Engineer: The target is a bacterial 6-carboxy-5,6,7,8-tetrahydropterin synthase, and the binder is a 67-residue minibinder.

Target: MFRITKQFHFSASHQLLRLADDHPCKRLHGHNYIVEIELAADALDENGFVRDYHDLAAFQRYVDETLDHRHLNDVFGHDAVTAEWLAKHFFDWCRERLPETSCVRVSETPKTWAEYRP

Starting design: GRRREMEADQERLMAGMTRREQVDFLVFFDEVREEGPRIITPVLREFAARYGGNHLDEMEAFFRRYA

Predicted starting complex, target first:
Amino acid sequence: MFRITKQFHFSASHQLLRLADDHPCKRLHGHNYIVEIELAADALDENGFVRDYHDLAAFQRYVDETLDHRHLNDVFGHDAVTAEWLAKHFFDWCRERLPETSCVRVSETPKTWAEYRP
Amino acid sequence: GRRREMEADQERLMAGMTRREQVDFLVFFDEVREEGPRIITPVLREFAARYGGNHLDEMEAFFRRYA
């Protein structure tokens, strides 16, 4: 099994409004997000690739045009936009376009990562 | 109380900012809260490099009061 990864970055604000009133994440706050897209294949193509990294350009544009420096509650229309929720959302977005999509990981802080792997 | 006062001050400060400034301000505030006051000058310098100095005095006062 061959695997490749690429990381993407954006900054955004959110509020986890379903939490208790004294929970720190219920307040308006922001993160520097890192998103790692993993692609996997059992065999390489004729050029020796799992998938050409240039094929992730659409994801780069999606991040830059719709998420970066936005308020995520407004972007997604709900109040539970956690790192876990984003990981699955980004997986579904990529899988629909790139069948080699095998995993997405999302970081809100340097010490924490959420992962979605079906 | 103090939390409501902080939220009101935050809203007033952010009302004068662009969307991009607001997001970076929120990220920097959380970083100062986690790391302590020693990073206030570095984060203000970075903010000024991105956006200029128009909000820096208010941001510093906010960080020193609430972080």
């Amino acid at each position: 099994m061959f695997r490749i990864t690429k990381q993407f970055h954006f900054s955004a604000s959110h509020q986890l409004l379903r939490l208790a009133d004294d929970h720190p994440c219920k307040r308006l706050h922001g993160h520097n997000y890192i998103v790692e897209i993993e692609l996997a294949a059992d065999a390489l193509d004729e050029n020796g690739f799992v998938r050409d990294y240039h094929d992730l350009a659409a994801f780069q544009r999606y991040v830059d045009e719709t998420l970066d420096h936005r308020h995520l509650n407004d972007v997604f229309g709900h109040d539970a936009v956690t790192a876990e929720w984003l990981a699955k959302h980004f997986f579904d977005w990529c899988r629909e376009r790139l069948p080699e999509t095998s995993c997405v990981r999302v970081s809100e802080t340097p010490k924490t990562w959420a992962e979605y792997r079906p | 109380g103090r939390r409501r006062e902080m939220e009101a001050d935050q809203e007033r400060l952010m009302a004068g900012m662009t969307r991009r400034e607001q997001v970076d301000f929120l990220v920097f505030f959380d970083e100062v809260r986690e790391e302590g006051p020693r990073i206030i000058t570095p984060v203000l310098r970075e903010f000024a490099a991105r956006y200029g100095g128009n909000h820096l005095d208010e941001m510093e006062a906010f960080f020193r009061r609430y972080a």

How does it sit?

Analyst: Mostly on its second helix. Binder Val23, Leu26 and Val27 lie against target residues 11–12 and 28–31, while binder Arg19, Arg20 and Asp24 meet the target loop around His69. From the first helix, Arg3 reaches target Arg27 and Met14 touches target Leu28. Every structure and binding effect here comes from computation rather than experiment.

Engineer: How does a design with R3I and Q10D fare against the start?

Analyst: It is predicted to fare worse. Binder Arg3 hydrogen-bonds to the backbone of target Asp21 and rests against Asp22 and Arg27; isoleucine keeps none of that. Asp10 also loses glutamine's faint touch on target Leu28. Loosening the first helix may be the cost.

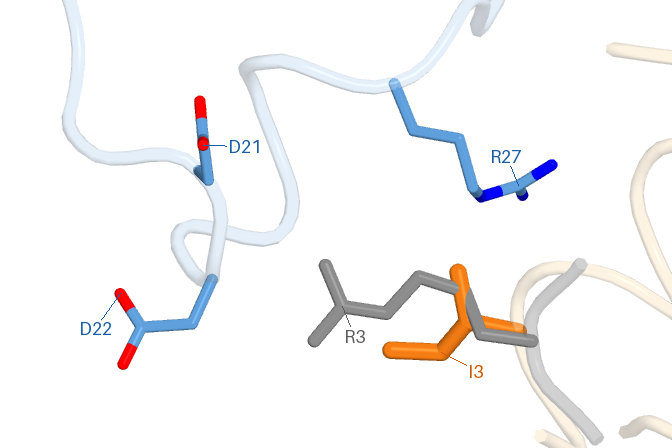
R3I near target Asp21, Asp22 and Arg27, with the old side chain gray, the new one orange and target residues blue. These views use one predicted model apiece and draw its polar contacts as dashes; the description keeps to bonds found in a majority of the models.

Engineer: How does one with R20N, D30Q and E31Y bind?

Analyst: Far more weakly than the start, by prediction, with no reliable pose. Binder Arg20 forms a salt bridge with target Asp68, which short, neutral asparagine cannot do. That is a plausible cause, though the other mutations may contribute.

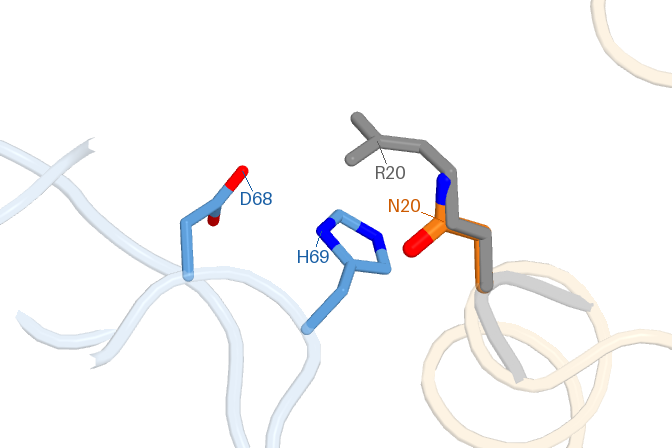
R20N laid onto the earlier pose, near target Asp68 and His69.

Engineer: Are E7D, D24T and L26R a gain, a loss or neutral?

Analyst: A large predicted loss, with no convincing placement. Threonine removes the binder carboxylate that hydrogen-bonds to target His69, and arginine puts a charge where Leu26 nestles against target Leu28 and His29. Either could be disruptive.

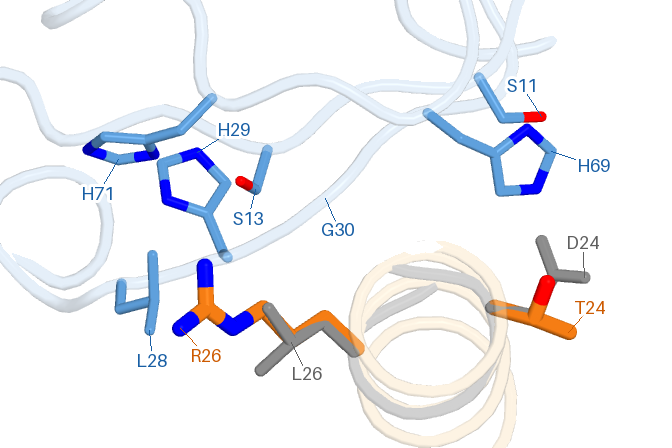
L26R and D24T laid onto the earlier pose, near target Leu28, His29 and His69.

Engineer: How do R33M and Y51E fare?

Analyst: Worse than the start, as modelled. Methionine removes a positive charge near target Arg27 but makes no lasting contact, and binder position 51 only grazes target His69 either way. Elsewhere, Arg20 loses its salt bridge to target Asp68, which may outweigh any relief from repulsion.

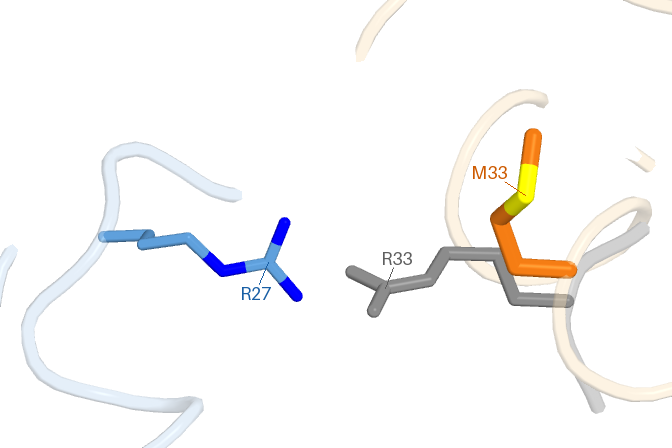
R33M near target Arg27.

Engineer: What about binding with R3L, R19Q and E31Q?

Analyst: It is predicted to be tighter, making this the best design so far, and all three carry forward. Binder Leu3 still leans on target Arg27, and Gln19 on target Arg70, now without like charges meeting. That relief may outweigh the two backbone hydrogen bonds the arginines give up. Gln31, like the glutamate, just brushes target Asn32. No mutation can be credited individually.

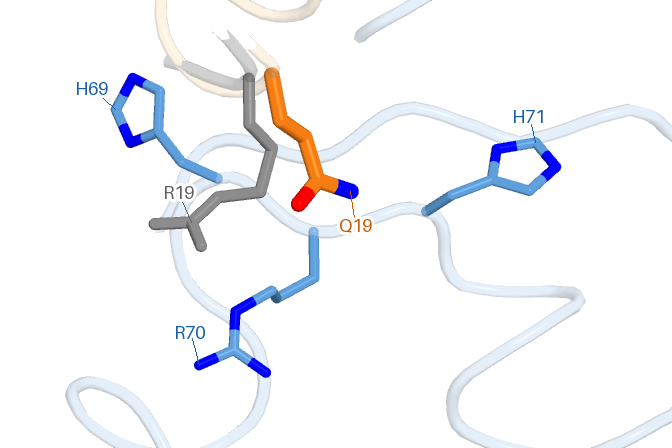
R19Q beside target His69, Arg70 and His71.

Engineer: How would you label L3E, V23T and V27T?

Analyst: A large predicted loss against the best design so far. Binder Glu3 hardly reaches target Arg27. Both threonines keep the valines' contacts, and Thr27 even hydrogen-bonds to the backbone of target His31. Burying hydroxyls in place of methyl groups may cost more than that bond returns.

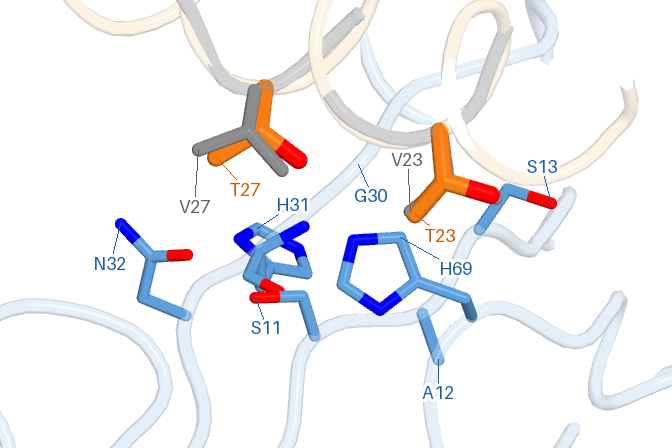
V23T and V27T against target Ser11, Ala12, Gly30, His31 and His69.

Engineer: How does a design with Q19S, V27L and D30E fare?

Analyst: Worse, in the prediction. Binder Ser19 trades contact with target Arg70 for a hydrogen bond to the His69 backbone. Leu27 extends to target Asn32, while Glu30 loses aspartate's light touch on target residues 29–31. The new contacts bring no net benefit; perhaps leucine is too bulky there.

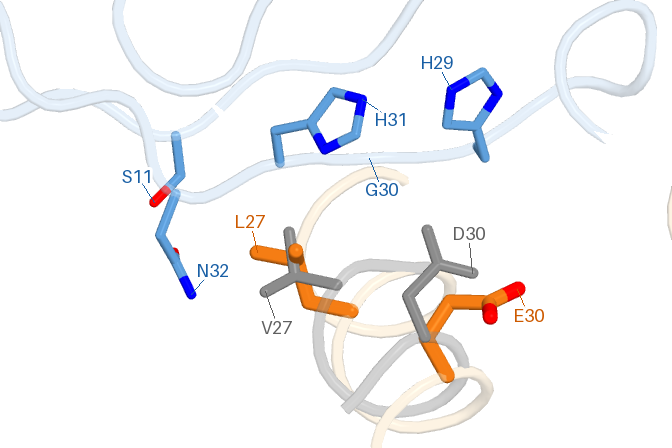
V27L and D30E near target His29, Gly30, His31 and Asn32.

Engineer: And how does one with L3V and D24E bind?

Analyst: It is expected to bind more weakly than the best design so far. The shorter Val3 scarcely meets target Arg27. Binder Glu24 keeps the hydrogen bond to target His69 but no longer lies snugly against it, suggesting that length matters as well as charge.

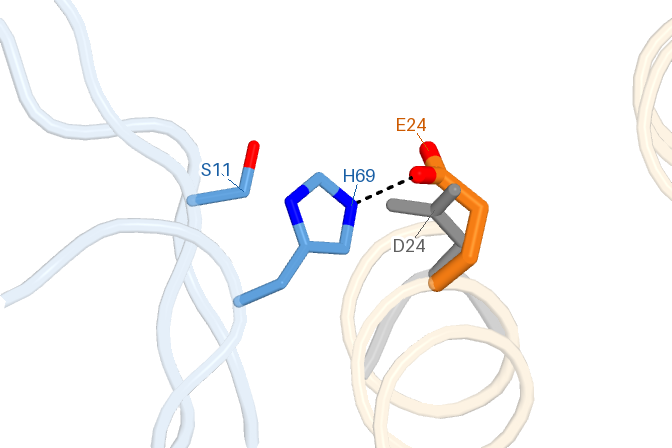
D24E near target Ser11 and His69.

Engineer: Gain, loss or neutral for L26M and V27P?

Analyst: A large computed loss, with no dependable pose. Proline lacks the backbone NH that a helix needs, so it probably distorts the binder just where Val27 meets target Gly30 and His31. Methionine's share is unclear.

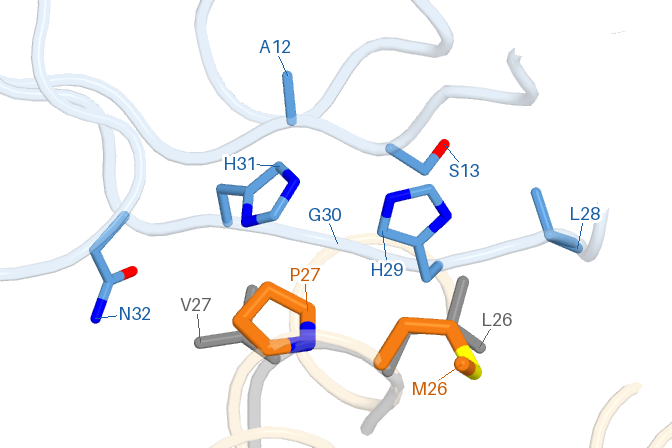
L26M and V27P laid onto the earlier pose, near target Leu28, His29, Gly30 and His31.

Engineer: How do V23Y and Q31M fare?

Analyst: Far worse, by prediction, and the binder finds no settled position. Its Val23 fits against target Ser11, Ala12 and His69, where a tyrosine ring probably lacks room. Binder Gln31 is peripheral, so its replacement is the less likely cause.

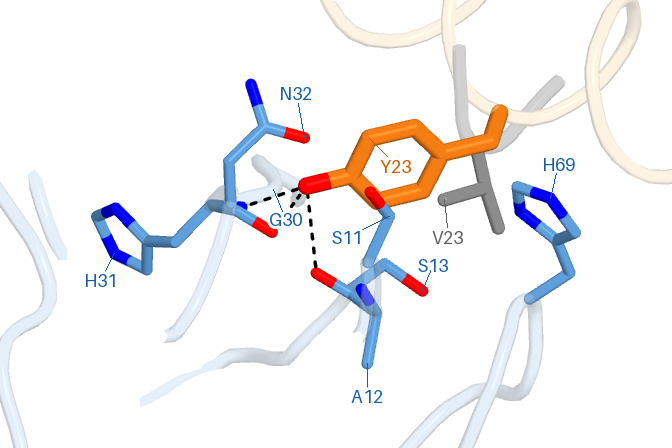
V23Y near target Ser11, Ala12 and His69.

Engineer: How does pairing E7Q with D24E affect binding?

Analyst: Modelled binding is far weaker than for the best design so far. Binder Gln7 comes closer to target Arg27 but gives up a complementary charge. Glu24 again keeps its hydrogen bond to target His69 without the close fit. These contacts don't fully explain so large a drop.

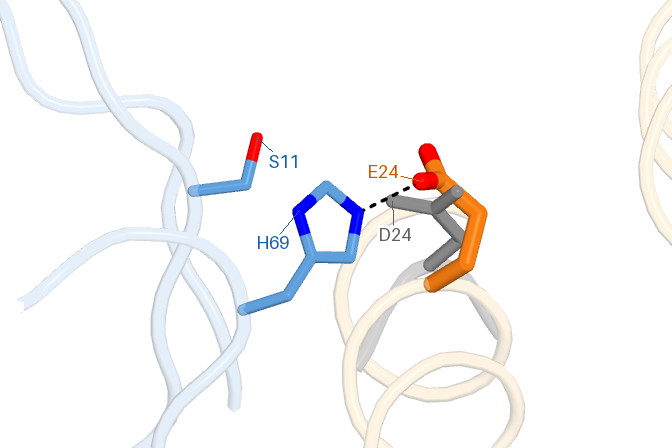
D24E beside target Ser11 and His69.

Engineer: Which label goes with L26Y and D30S?

Analyst: Loss, predicted to be large. Binder Tyr26 still meets target Leu28 and His29, and Ser30 adds a hydrogen bond to the target Gly30 backbone. However, Met14 leaves target Leu28 and Gln19 slips from target Arg70. The bulky ring may shift how the binder sits.

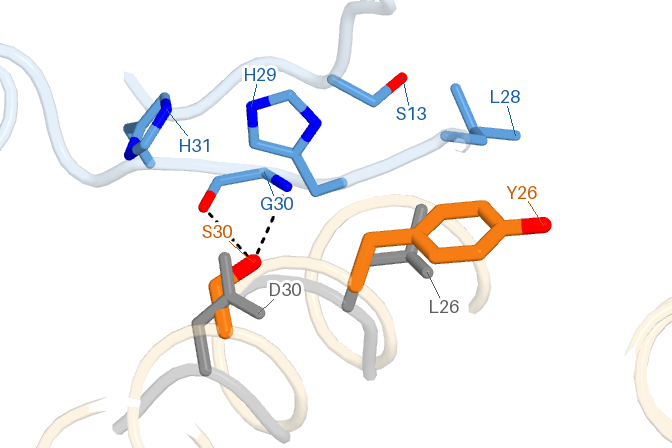
L26Y and D30S near target Leu28, His29 and Gly30.

Engineer: How does a design with R4A and D30N fare?

Analyst: It is predicted to fare better and becomes the best design so far, keeping both mutations. Binder position 4 has no steady contact before or after. Where aspartate only skims the surface, Asn30 settles against target His29 and hydrogen-bonds to the Gly30 backbone, so it is the likelier contributor. The Met14 and Gln19 contacts fade here too, so their loss alone probably doesn't explain the previous result.

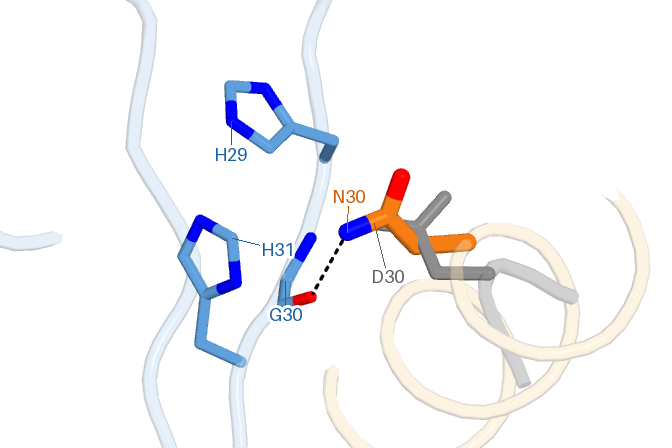
D30N against target His29, Gly30 and His31.

Engineer: How is binding with Q19F, R20H and E34T?

Analyst: Weaker than for that new best, as computed. Binder His20 stays against target His69 but loses the salt bridge to Asp68, a likely cost. Phe19 and Thr34 also drop faint contacts, with target residues 69–71 and Thr109 respectively.

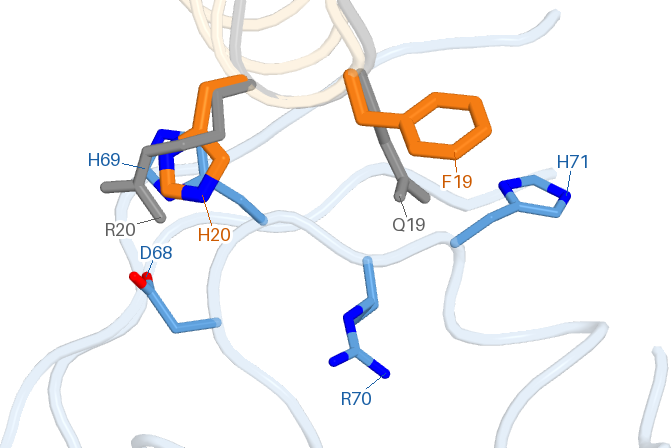
R20H and Q19F near target Asp68, His69, Arg70 and His71.

Engineer: How would you class L26M with V27A?

Analyst: As a large predicted loss. Binder Met26 keeps leucine's contacts and adds target Ser13, but Ala27 retains only His31 and loses Gly30. New contacts from binder Glu7, Gln10 and Glu34 don't compensate. Alanine may leave a gap at the center of the interface.

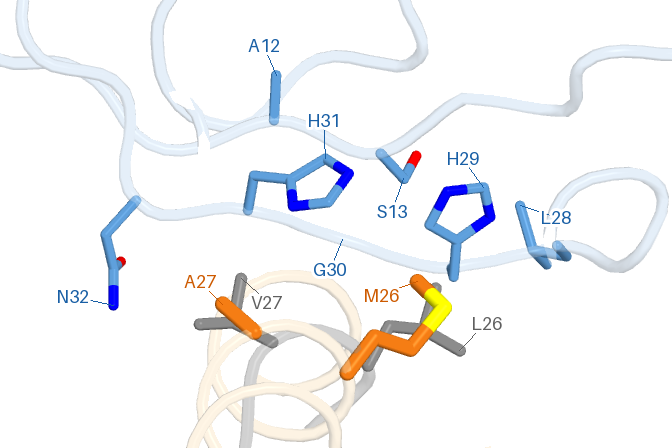
L26M and V27A near target Ser13, Leu28, His29, Gly30 and His31.

Engineer: How do E11A, N30Q and E58D fare?

Analyst: About equally, by prediction, so the best design so far stays. Binder positions 11 and 58 have no lasting target contact. Gln30 remains against target His29 without the backbone hydrogen bond, and Met14 regains target Leu28. That bond therefore looks dispensable.

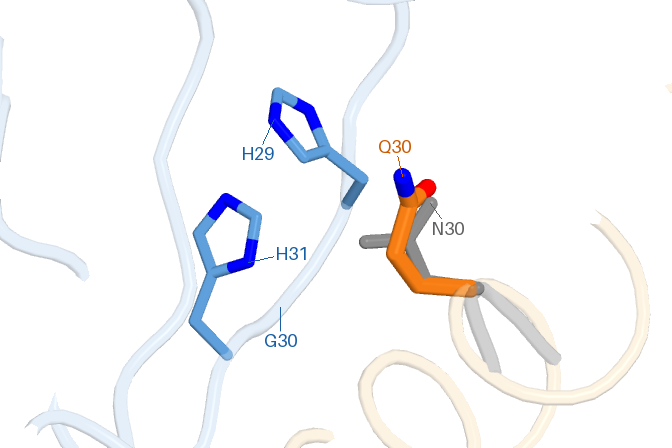
N30Q near target His29, Gly30 and His31.

Engineer: How does a design with D24N and Q31S bind?

Analyst: Far more weakly, according to the prediction. Binder Asn24 keeps both the fit and the hydrogen bond at target His69, and Arg20 adds another bond there. Ser31 loses only a slight touch on target Asn32. The contacts don't explain the drop, though aspartate's charge may make it a better partner for histidine.

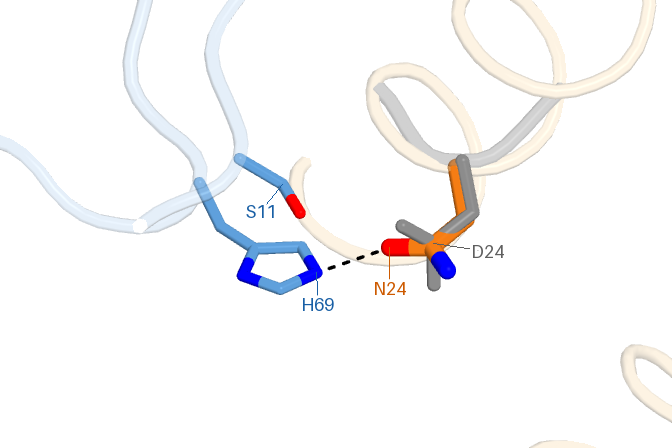
D24N near target Ser11 and His69.

Engineer: Gain, loss or neutral for Q19S, D24L and L26S?

Analyst: A large predicted loss. Binder Leu24 cannot hydrogen-bond to target His69, Ser26 loses target Leu28, and Ser19 makes no steady contact. Arg20 also loses target Asp68 and ends up near the like charge of Arg70, while Val23 shifts from target Ser11 toward Arg70. The helix appears to lose several supports at once.

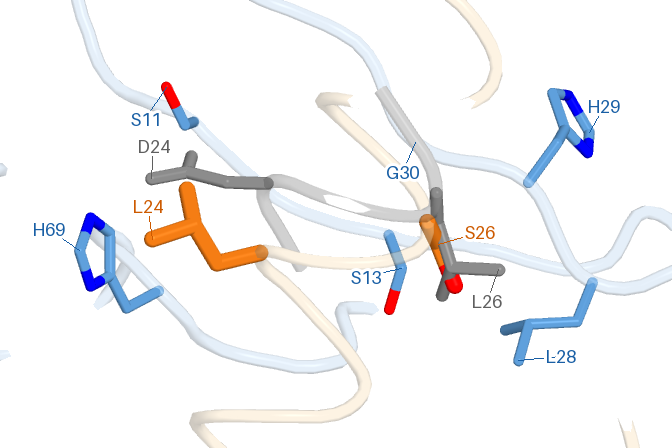
L26S and D24L near target Leu28, His29 and His69.

Engineer: Which design is best overall?

Analyst: The one combining R3L, R4A, R19Q, D30N and E31Q. It is predicted to bind far better than the start, with a confidently modelled interface.

Final design: GRLAEMEADQERLMAGMTQREQVDFLVFFNQVREEGPRIITPVLREFAARYGGNHLDEMEAFFRRYA

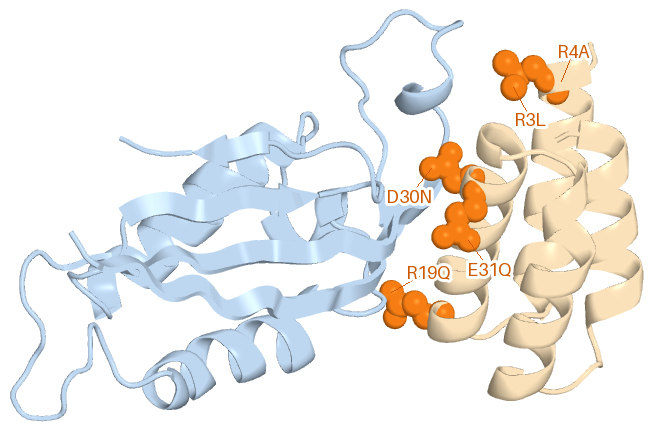
The final complex, with the target pale blue, the binder pale orange and side chains that differ from the start as orange spheres.

Engineer: What does this target want from a binder?

Analyst: The predictions favor a helix with compact hydrophobic side chains: Val23 against target Ser11, Ala12 and His69, Leu26 against Leu28 and His29, and Val27 against Gly30 and His31. Beside them, binder Arg20 pairs with target Asp68, and the short, charged Asp24 hydrogen-bonds to His69. Every design altering one of these five does worse, although always alongside other mutations.

At the edges, they favor leucine at binder position 3, against target Arg27, and a neutral amide at position 30, against target His29. They argue against positive charges beside target Arg27 and Arg70, against aromatic rings, polar groups or proline in the hydrophobic center, and against shrinking it. An extra hydrogen bond does not appear to make up for a poorer fit there.